# Side-chain changes in a minibinder against an alphaproteobacterial N-acetyltransferase

A phenylalanine on one of the target's strands is the landmark of this site, with three side chains of the starting binder gathered around its ring. The target is an N-acetyltransferase from Alphaproteobacteria, possibly one domain of a larger protein, and the binder has 63 residues in three helices.

Target sequence: MIDRSIRLTTERLSLRPFEPDDASRLVEIQSNWNVTRMLRLAPWPPTLEAMAEWVDVHGQEWRAGEAYRFACTLEGQVIGCADIDAIGSGGAELGYFFDEAHWGKGYAREAAGAVRDFAFQTLDLDHLVAGHAAENPASGKVLEALGFRYIGEVKKFSRPHGRDVPYRLLRLERAWL

Starting binder: YELPVRLNGWDRREYARYLRYWERYVAREGPYPESEYRSYVEQFLVVVLPGAELEDLVRRLSQ

The predicted pose of the binder on its target:
Amino acid sequence: MIDRSIRLTTERLSLRPFEPDDASRLVEIQSNWNVTRMLRLAPWPPTLEAMAEWVDVHGQEWRAGEAYRFACTLEGQVIGCADIDAIGSGGAELGYFFDEAHWGKGYAREAAGAVRDFAFQTLDLDHLVAGHAAENPASGKVLEALGFRYIGEVKKFSRPHGRDVPYRLLRLERAWL
Amino acid sequence: YELPVRLNGWDRREYARYLRYWERYVAREGPYPESEYRSYVEQFLVVVLPGAELEDLVRRLSQ
């Protein structure tokens, strides 16, 4: 069992579990269509109630080993999320999103790298999957820099769009690192 | 929902646990509950399927 007192430390970021007070910051980050349109299940527009409910279920997910979601903080401010979810059969999905004001500075790669290492070294998983909307090639570059390899393009439902969108799938085997 | 294929090396308890996990997130009253549910089940399959079965799934989903 992973204690929720855990912190993942990187060169610039401290990753911690979300807290109830983070819900308002999540609304701020996701009130930007450029951020939210890239997510599959995010409501549009975001609401404080929906974000608070999402944060509230993390403890249960953590205790059950279903998902581990980290608030990515820069000098005490939450600037994004990086997580491991859908855990099963030695695998999981890696995901992340960041405030647009902080894009292009390597934070996503740094945070996702820490979460990848957590998945392999602490959770002892043997592979990860990830994906991104085809219209978001920057996310693909982050994933490739972390060692993910492209496996195909599919259609995935996007709640913000209300329809399926082209979605690139990638995979990372622990043994490739 | 019934899986389109029998999972090798995967047990029914893990699948049932995954479905209960998703029931917390799928909007039962939203306009697209079946599409959201399908997307989650497909992503679970992407995570748990071994090699050749995953390749077959991706080909089917690419159509």
């Amino acid at each position: 069992m992973i204690d929720r007192s855990i912190r993942l430390t990187t060169e610039r970021l401290s990753l911690r579990p979300f807290e109830p007070d983070d819900a308002s910051r999540l609304v701020e980050i996701q009130s930007n269509w450029n951020v939210t349109r890239m997510l599959r299940l995010a409501p549009w527009p975001p609401t404080l109630e929906a974000m608070a409910e999402w944060v509230d279920v993390h403890g249960q997910e953590w205790r059950a080993g279903e998902a581990y979601r980290f608030a990515c903080t820069l000098e005490g401010q939450v600037i994004g999320c990086a997580d491991i979810d859908a855990i099963g059969s030695g695998g999981a999905e890696l995901g992340y999103f960041f405030d647009e004001a902080h894009w292009g500075k390597g934070y996503a790669r740094e945070a996702a790298g820490a979460v990848r290492d957590f998945a392999f070294q602490t959770l002892d998983l043997d592979h990860l999957v990830a994906g991104h909307a085809a219209e978001n090639p920057a996310s693909g570059k982050v994933l490739e820099a972390l060692g993910f390899r492209y496996i195909g393009e599919v259609k995935k439902f996007s709640r913000p769009h209300g329809r399926d969108v082209p979605y690139r799938l990638l995979r990372l085997e622990r043994a490739w690192l | 929902y019934e899986l389109p294929v029998r999972l090798n090396g995967w047990d029914r308890r893990e699948y049932a646990r995954y479905l209960r996990y998703w029931e917390r997130y799928v909007a039962r009253e939203g306009p697209y509950p079946e599409s959201e549910y399908r997307s989650y089940v497909e992503q679970f399959l992407v995570v748990v399927l071994p090699g050749a079965e995953l390749e077959d799934l991706v080909r089917r989903l690419s159509q």

All structures and effects on binding described here are computed, with nothing measured.

That phenylalanine is target Phe157, met by binder helix 2 and the loop before it. Helix 2 continues across the target's strands to Val129. Helix 1 faces the target's acidic Glu61 and Glu66 and its loop around Ser89, while helix 3 rests on target Ile151 and Val154. Every change is made in the binder, and each design is compared with the parent, meaning the best design so far.

## Glu36Asp and Leu54Ile

With Glu36Asp and Leu54Ile, predicted affinity decreases sharply. In the parent, Glu36 in helix 2 lies against target Phe157 and forms a salt bridge with target Arg159, while Leu54 in helix 3 contacts target Ile151. Aspartate has less reach, and isoleucine branches closer to the backbone. Either could spoil the fit, but the complex is too uncertain to show how.

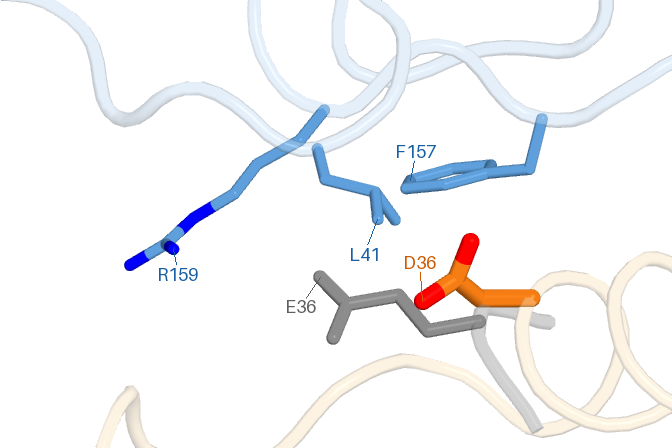
Glu36Asp, with the old side chain in gray, the new one in orange, and target Leu41, Phe157 and Arg159 in blue. Dashes in these pictures mark polar contacts in a single prediction; a bond that most other predictions lack is treated as absent in the text.

## Tyr32Phe and Gln43His

The design carrying Tyr32Phe and Gln43His ranks lower. The parent's loop residue Tyr32 touches target Phe157 and Gly162, and its Gln43 in helix 2 hydrogen-bonds to target Glu93 and Lys156. One change removes a hydroxyl and the other replaces a flexible amide with a ring. No reliable placement emerges, so the new contacts are unknown.

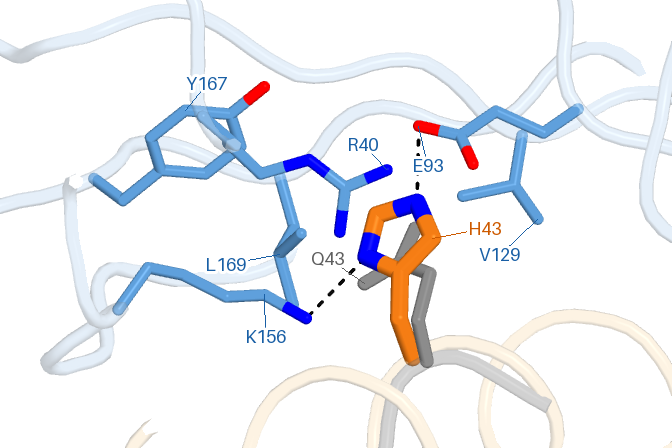
Gln43His among target Arg40, Glu93, Lys156 and their neighbors.

## Trp10Arg and Val46Phe

Trp10Arg and Val46Phe bring a large increase in predicted affinity. Trp10 in helix 1 has no lasting partner, whereas arginine reaches target Ser89. In helix 2, Val46 touches target Val129, but phenylalanine extends to target Val154, Lys156 and Leu169.

The larger ring plausibly covers nonpolar strand surface that valine cannot reach, though its contribution cannot be separated from the arginine's. Binder Asp11 also gains a hydrogen bond to target Ser89. This design becomes the parent.

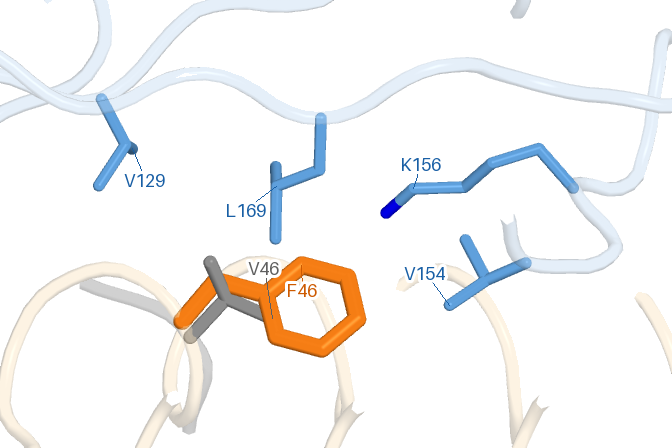
Val46Phe beside target Val129, Val154, Lys156 and Leu169.

## Ala27Asp and Leu61Phe

Predicted affinity decreases with Ala27Asp and Leu61Phe. Position 27 in helix 1 only grazes target Arg159 with either side chain, so the added charge earns no salt bridge. Phe61 in helix 3 makes fuller contact with target Val154 than leucine does, but helix 1 loses contacts with target Leu41 and Val57. Aspartate's low helix propensity may contribute.

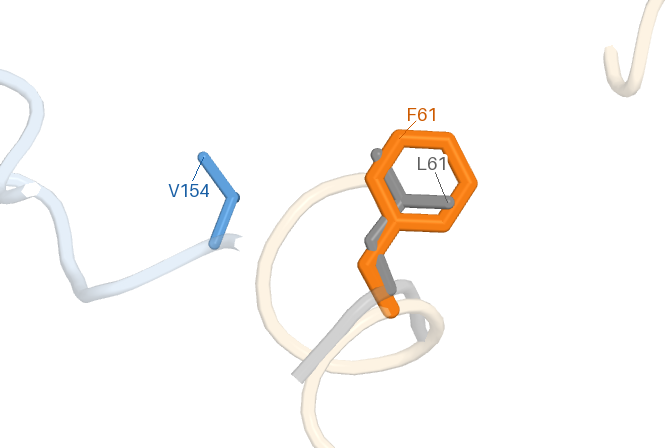
Leu61Phe next to target Val154.

## Tyr32Gly and Pro33Ser

Two loop changes, Tyr32Gly and Pro33Ser, rank below the parent. Glycine gives up tyrosine's faint contact with target Arg159, and serine only brushes target Phe157, where proline sits firmly. Both changes free the backbone, which could make the approach to helix 2 more costly to order.

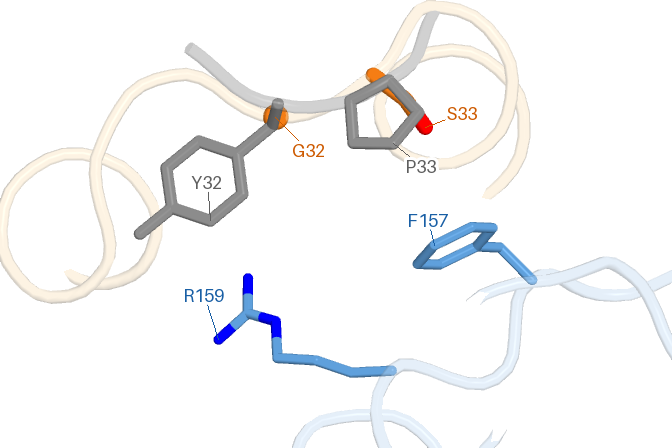
Tyr32Gly and Pro33Ser near target Phe157 and Arg159.

## Glu36Lys and Glu42Lys

Reversing two charges in helix 2, through Glu36Lys and Glu42Lys, puts the design far lower in the ranking. The parent's Glu36 pairs with target Arg159, and its Glu42 lies at the edge of target Lys155 and Lys156. Lysines would bring positive charge toward an already positive surface. Repulsion is a reasonable guess, with no dependable model of the complex to check it.

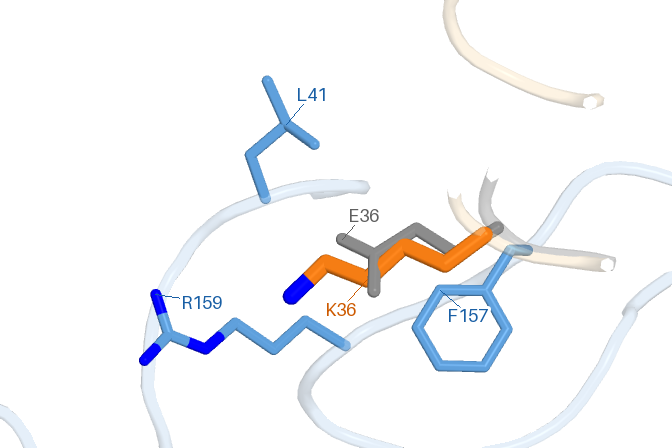
Glu36Lys with target Leu41, Phe157 and Arg159.

## Tyr21Arg and Glu36Leu

Combining Tyr21Arg with Glu36Leu increases predicted affinity. Tyr21 in helix 1 hydrogen-bonds to target Glu61 and Arg69. Arginine instead forms salt bridges with target Glu61, Glu66 and Asp85, which may offset the like charge of target Arg69 nearby.

Leu36 surrenders the salt bridge to target Arg159 but lies against both Leu41 and Phe157 of the target, suitable company for a hydrocarbon side chain. Either change could account for the gain, and both are carried forward.

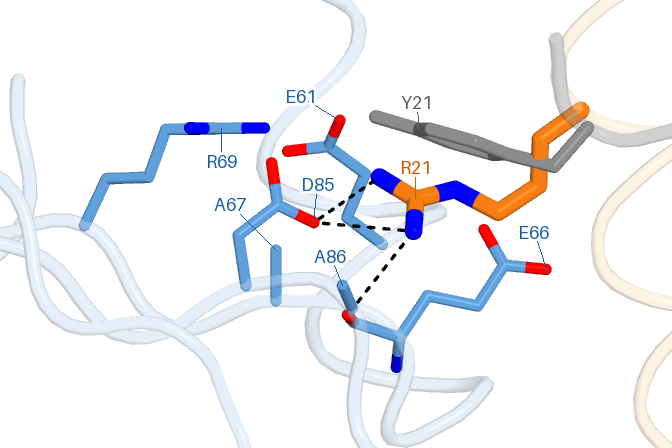
Tyr21Arg among target Glu61, Glu66, Arg69 and Asp85.

## Arg28Lys and Leu36Ile

Arg28Lys with Leu36Ile ranks far below the parent. Position 28 in helix 1 has only glancing contacts before and after. Ile36 keeps target Phe157 but loses target Leu41, suggesting that leucine's shape lets it span the two. The lysine may share the blame, but substitutions that look conservative can evidently be costly.

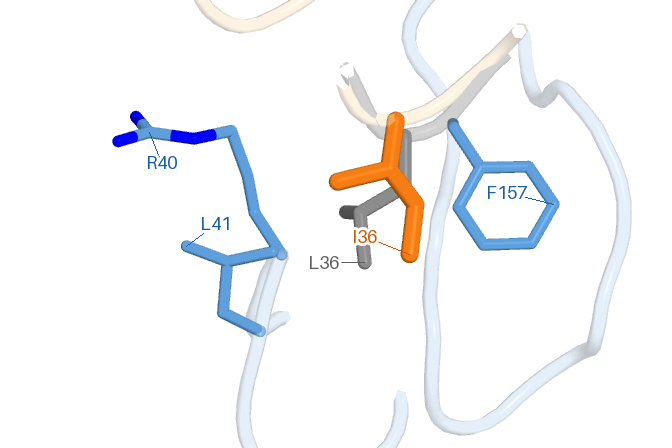
Leu36Ile beside target Arg40, Leu41 and Phe157.

## Glu29Ala and Leu61Val

Shortening two side chains with Glu29Ala and Leu61Val decreases predicted affinity. Glu29 in helix 1 has mixed surroundings, forming a salt bridge with target Arg159 while sitting near the negative target Glu53. Alanine removes both interactions. Val61 still contacts target Val154, though a smaller, branched residue may serve helix 3 less well.

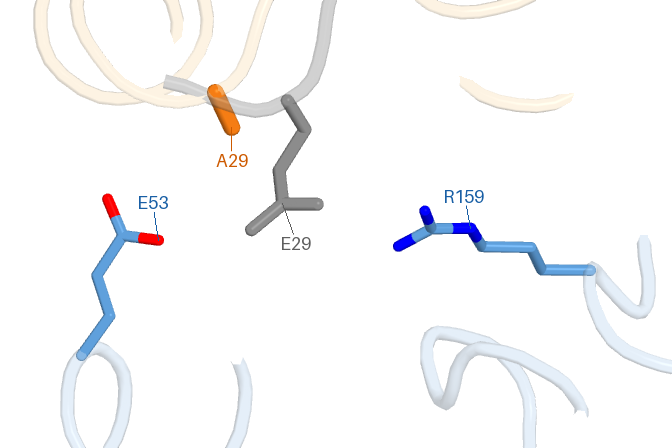
Glu29Ala with target Glu53 and Arg159.

## Tyr25Val and Gln43Leu

Tyr25Val and Gln43Leu leave predicted affinity about the same, so the parent stays. Valine in helix 1 loses tyrosine's hydrogen bond to target Arg159. Leu43 loses the bond to target Lys156 but remains against target Glu93 and adds target Ala86. Either these hydrogen bonds are worth little, or the new packing makes up for them.

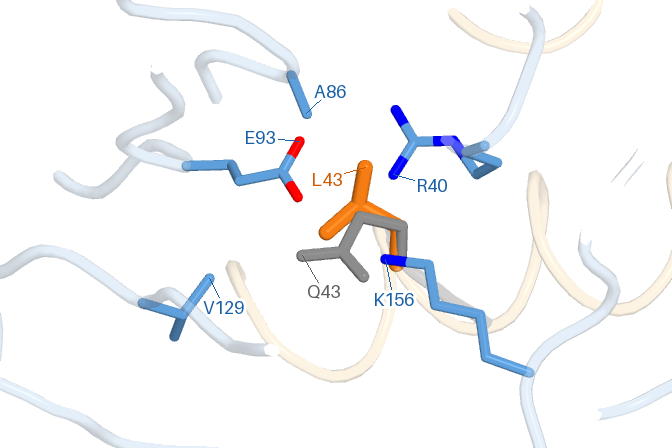
Gln43Leu near target Ala86, Glu93 and Lys156.

## Asp11Gln and Tyr32Ala

The design with Asp11Gln and Tyr32Ala ranks higher and becomes the parent. Asp11 in helix 1 hydrogen-bonds to target Ser89, which glutamine merely skims, and alanine gives up the contact of Tyr32 with target Arg159.

These local losses do not explain the gain. Elsewhere, binder Glu14, Arg28 and Val47 pick up contacts with target Ser89, Val57 and Ala86, respectively, so the binder may settle a little differently.

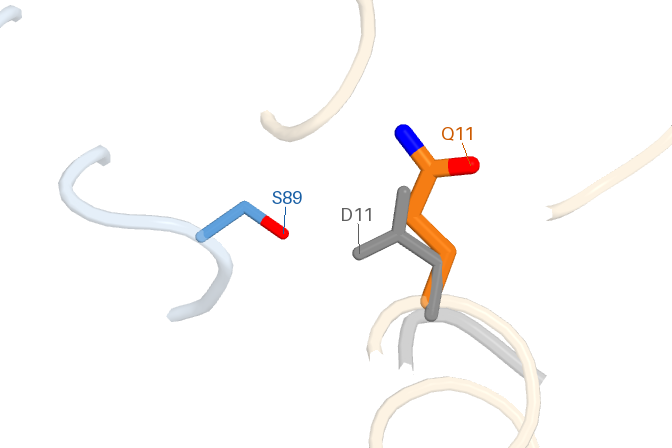
Asp11Gln beside target Ser89.

## Tyr18Phe and Tyr25Met

The ranking hardly moves with Tyr18Phe and Tyr25Met, and neither is kept. Position 18 in helix 1 rests on target Ala86 with either ring, suggesting that the hydroxyl is dispensable. Methionine reduces the hydrogen bond between Tyr25 and target Arg159 to a passing touch, again without an evident net cost.

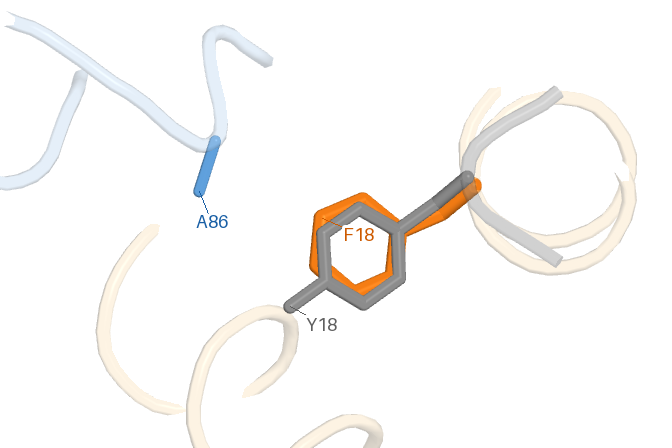
Tyr18Phe next to target Ala86.

## Arg10Leu and Arg28Ile

Predicted affinity holds roughly steady under Arg10Leu and Arg28Ile, and the parent is retained. Leu10 has less contact with target Ser89 than arginine does, while Ile28 exchanges target Val57 for target Ala50 and Glu53. Neither arginine forms a salt bridge with the target in the parent, which may be why their charges can go.

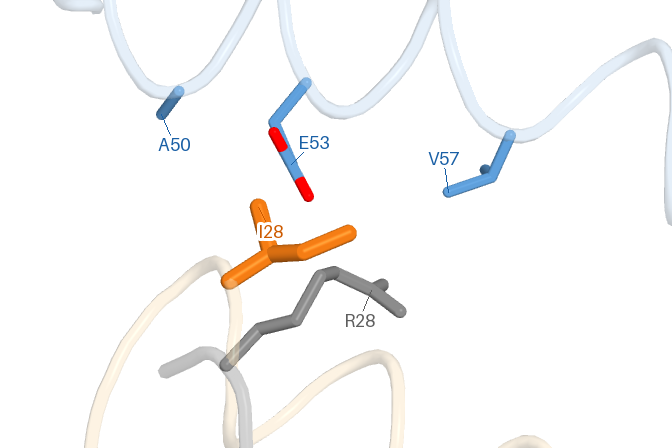
Arg28Ile with target Ala50, Glu53 and Val57.

## Arg21Ala and Glu29Ala

Arg21Ala and Glu29Ala rank about level with the parent and are not adopted. Ala21 loses the salt bridges to target Glu61, Glu66 and Asp85. Ala29 replaces its salt bridge to target Arg159 with a backbone hydrogen bond.

Both changes also remove a like-charge neighbor, from target Arg69 and Glu53 respectively, and binder Arg17 now contacts target Glu66. These effects may compensate. Surface salt bridges also compete with water, so they can contribute less than their appearance suggests.

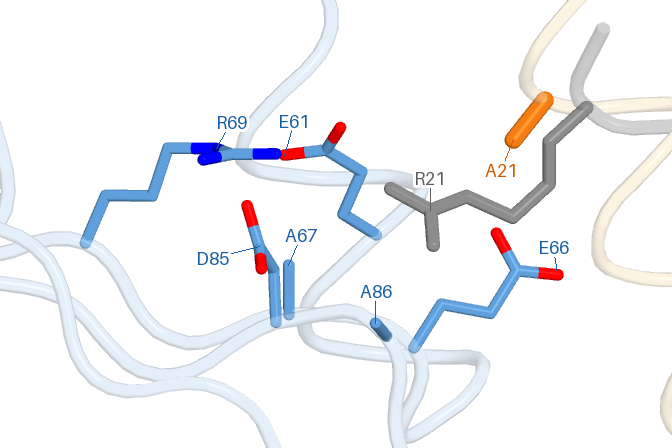
Arg21Ala among target Glu61, Glu66, Arg69 and Asp85.

## Arg24Leu and Phe46Ile

After Arg24Leu and Phe46Ile, predicted affinity is essentially unchanged and the parent stands. Leu24 in helix 1 loses arginine's contact with target Gln60 and its salt bridge to target Glu66. Ile46 keeps target Leu169 and touches target Val129 in place of Val154. An aromatic ring therefore seems optional here, perhaps provided that the side chain still reaches target Leu169.

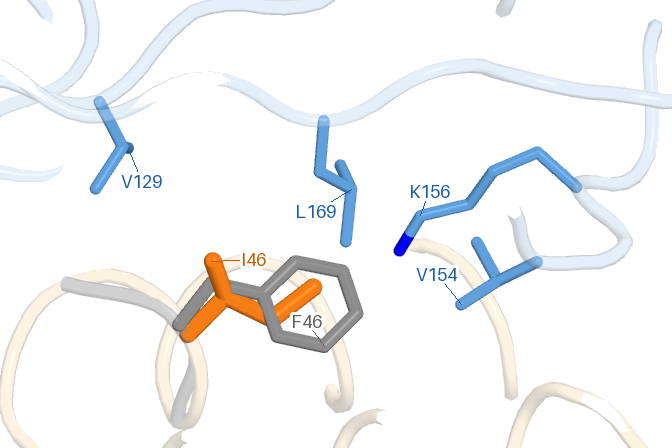
Phe46Ile beside target Val129, Val154, Lys156 and Leu169.

## Arg21Phe and Leu36Phe

A steep decrease in predicted affinity follows Arg21Phe and Leu36Phe. One ring replaces the arginine facing the target's acidic cluster, and the other replaces the leucine spanning target Leu41 and Phe157. The binder cannot be placed with confidence, so crowding at position 36 and burial of target charges by Phe21 are only possibilities.

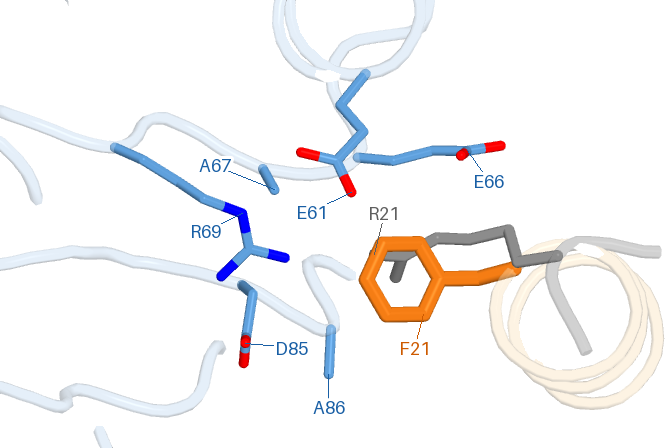
Arg21Phe with target Glu61, Glu66, Arg69 and Asp85.

## Arg38Gln and Gln43His

Arg38Gln and Gln43His, both in helix 2, rank alongside the parent without replacing it. Gln38 loses the salt bridge to target Asp164. His43 hydrogen-bonds to target Arg40 and Glu93 instead of Lys156, and lies against target Lys156 and Tyr167. Histidine also appears in the lower-ranked design with Tyr32Phe, so that result may reflect the partner change or the different parent.

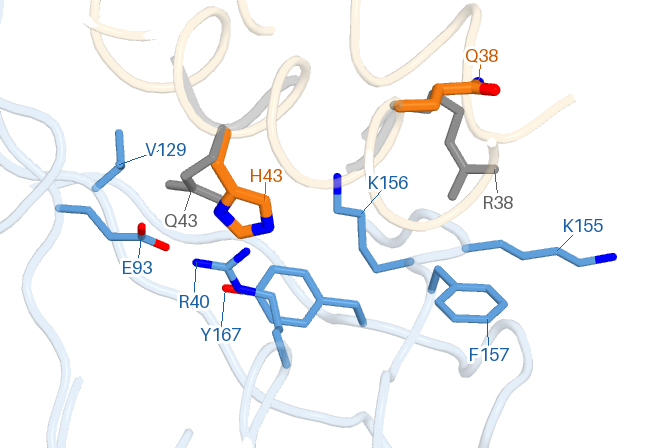
Arg38Gln and Gln43His near target Arg40, Glu93, Lys156 and Tyr167.

## What the predictions favor

The best design overall carries Trp10Arg, Asp11Gln, Tyr21Arg, Tyr32Ala, Glu36Leu and Val46Phe, and its predicted affinity is far above that of the start.

Final binder: YELPVRLNGRQRREYARYLRRWERYVAREGPAPESLYRSYVEQFLFVVLPGAELEDLVRRLSQ

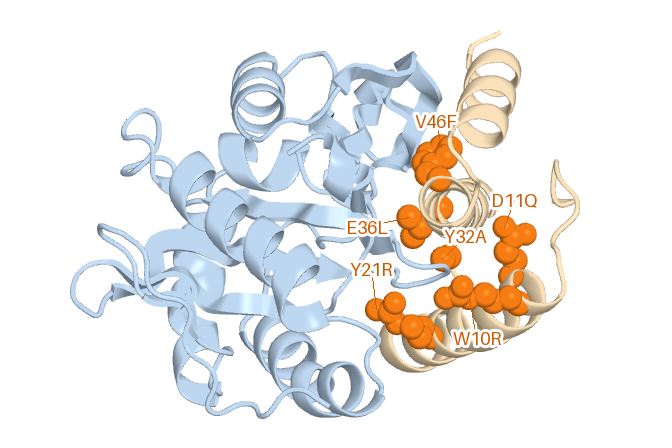
The whole final complex, with the target in pale blue, the binder in pale orange and side chains that differ from the start as orange spheres.

The predictions favor well-fitted nonpolar side chains along binder helix 2, although paired changes make each assignment an inference. Leucine at position 36 spans target Leu41 and Phe157, with binder Pro33, Ser35 and Ser39 also around that ring. Position 46 suits phenylalanine or isoleucine reaching target Leu169, and neighboring Val47 adds packing and a backbone hydrogen bond to target His127. In helix 3, leucine is the best-supported choice at position 61, against target Val154.

Helix 1 appears more forgiving. Arginine at position 21 complements the target's acidic cluster, though alanine is tolerated alongside Glu29Ala. Binder positions 10, 24 and 25 accept nonpolar replacements in the pairs tried, as does position 43 in helix 2.

The predictions argue most strongly against aspartate, lysine, isoleucine or phenylalanine at binder position 36, since every design containing one ranks far lower. They also disfavor paired lysines facing the target's Lys155, Lys156 and Arg159, and a loop loosened by glycine and serine at binder positions 32 and 33.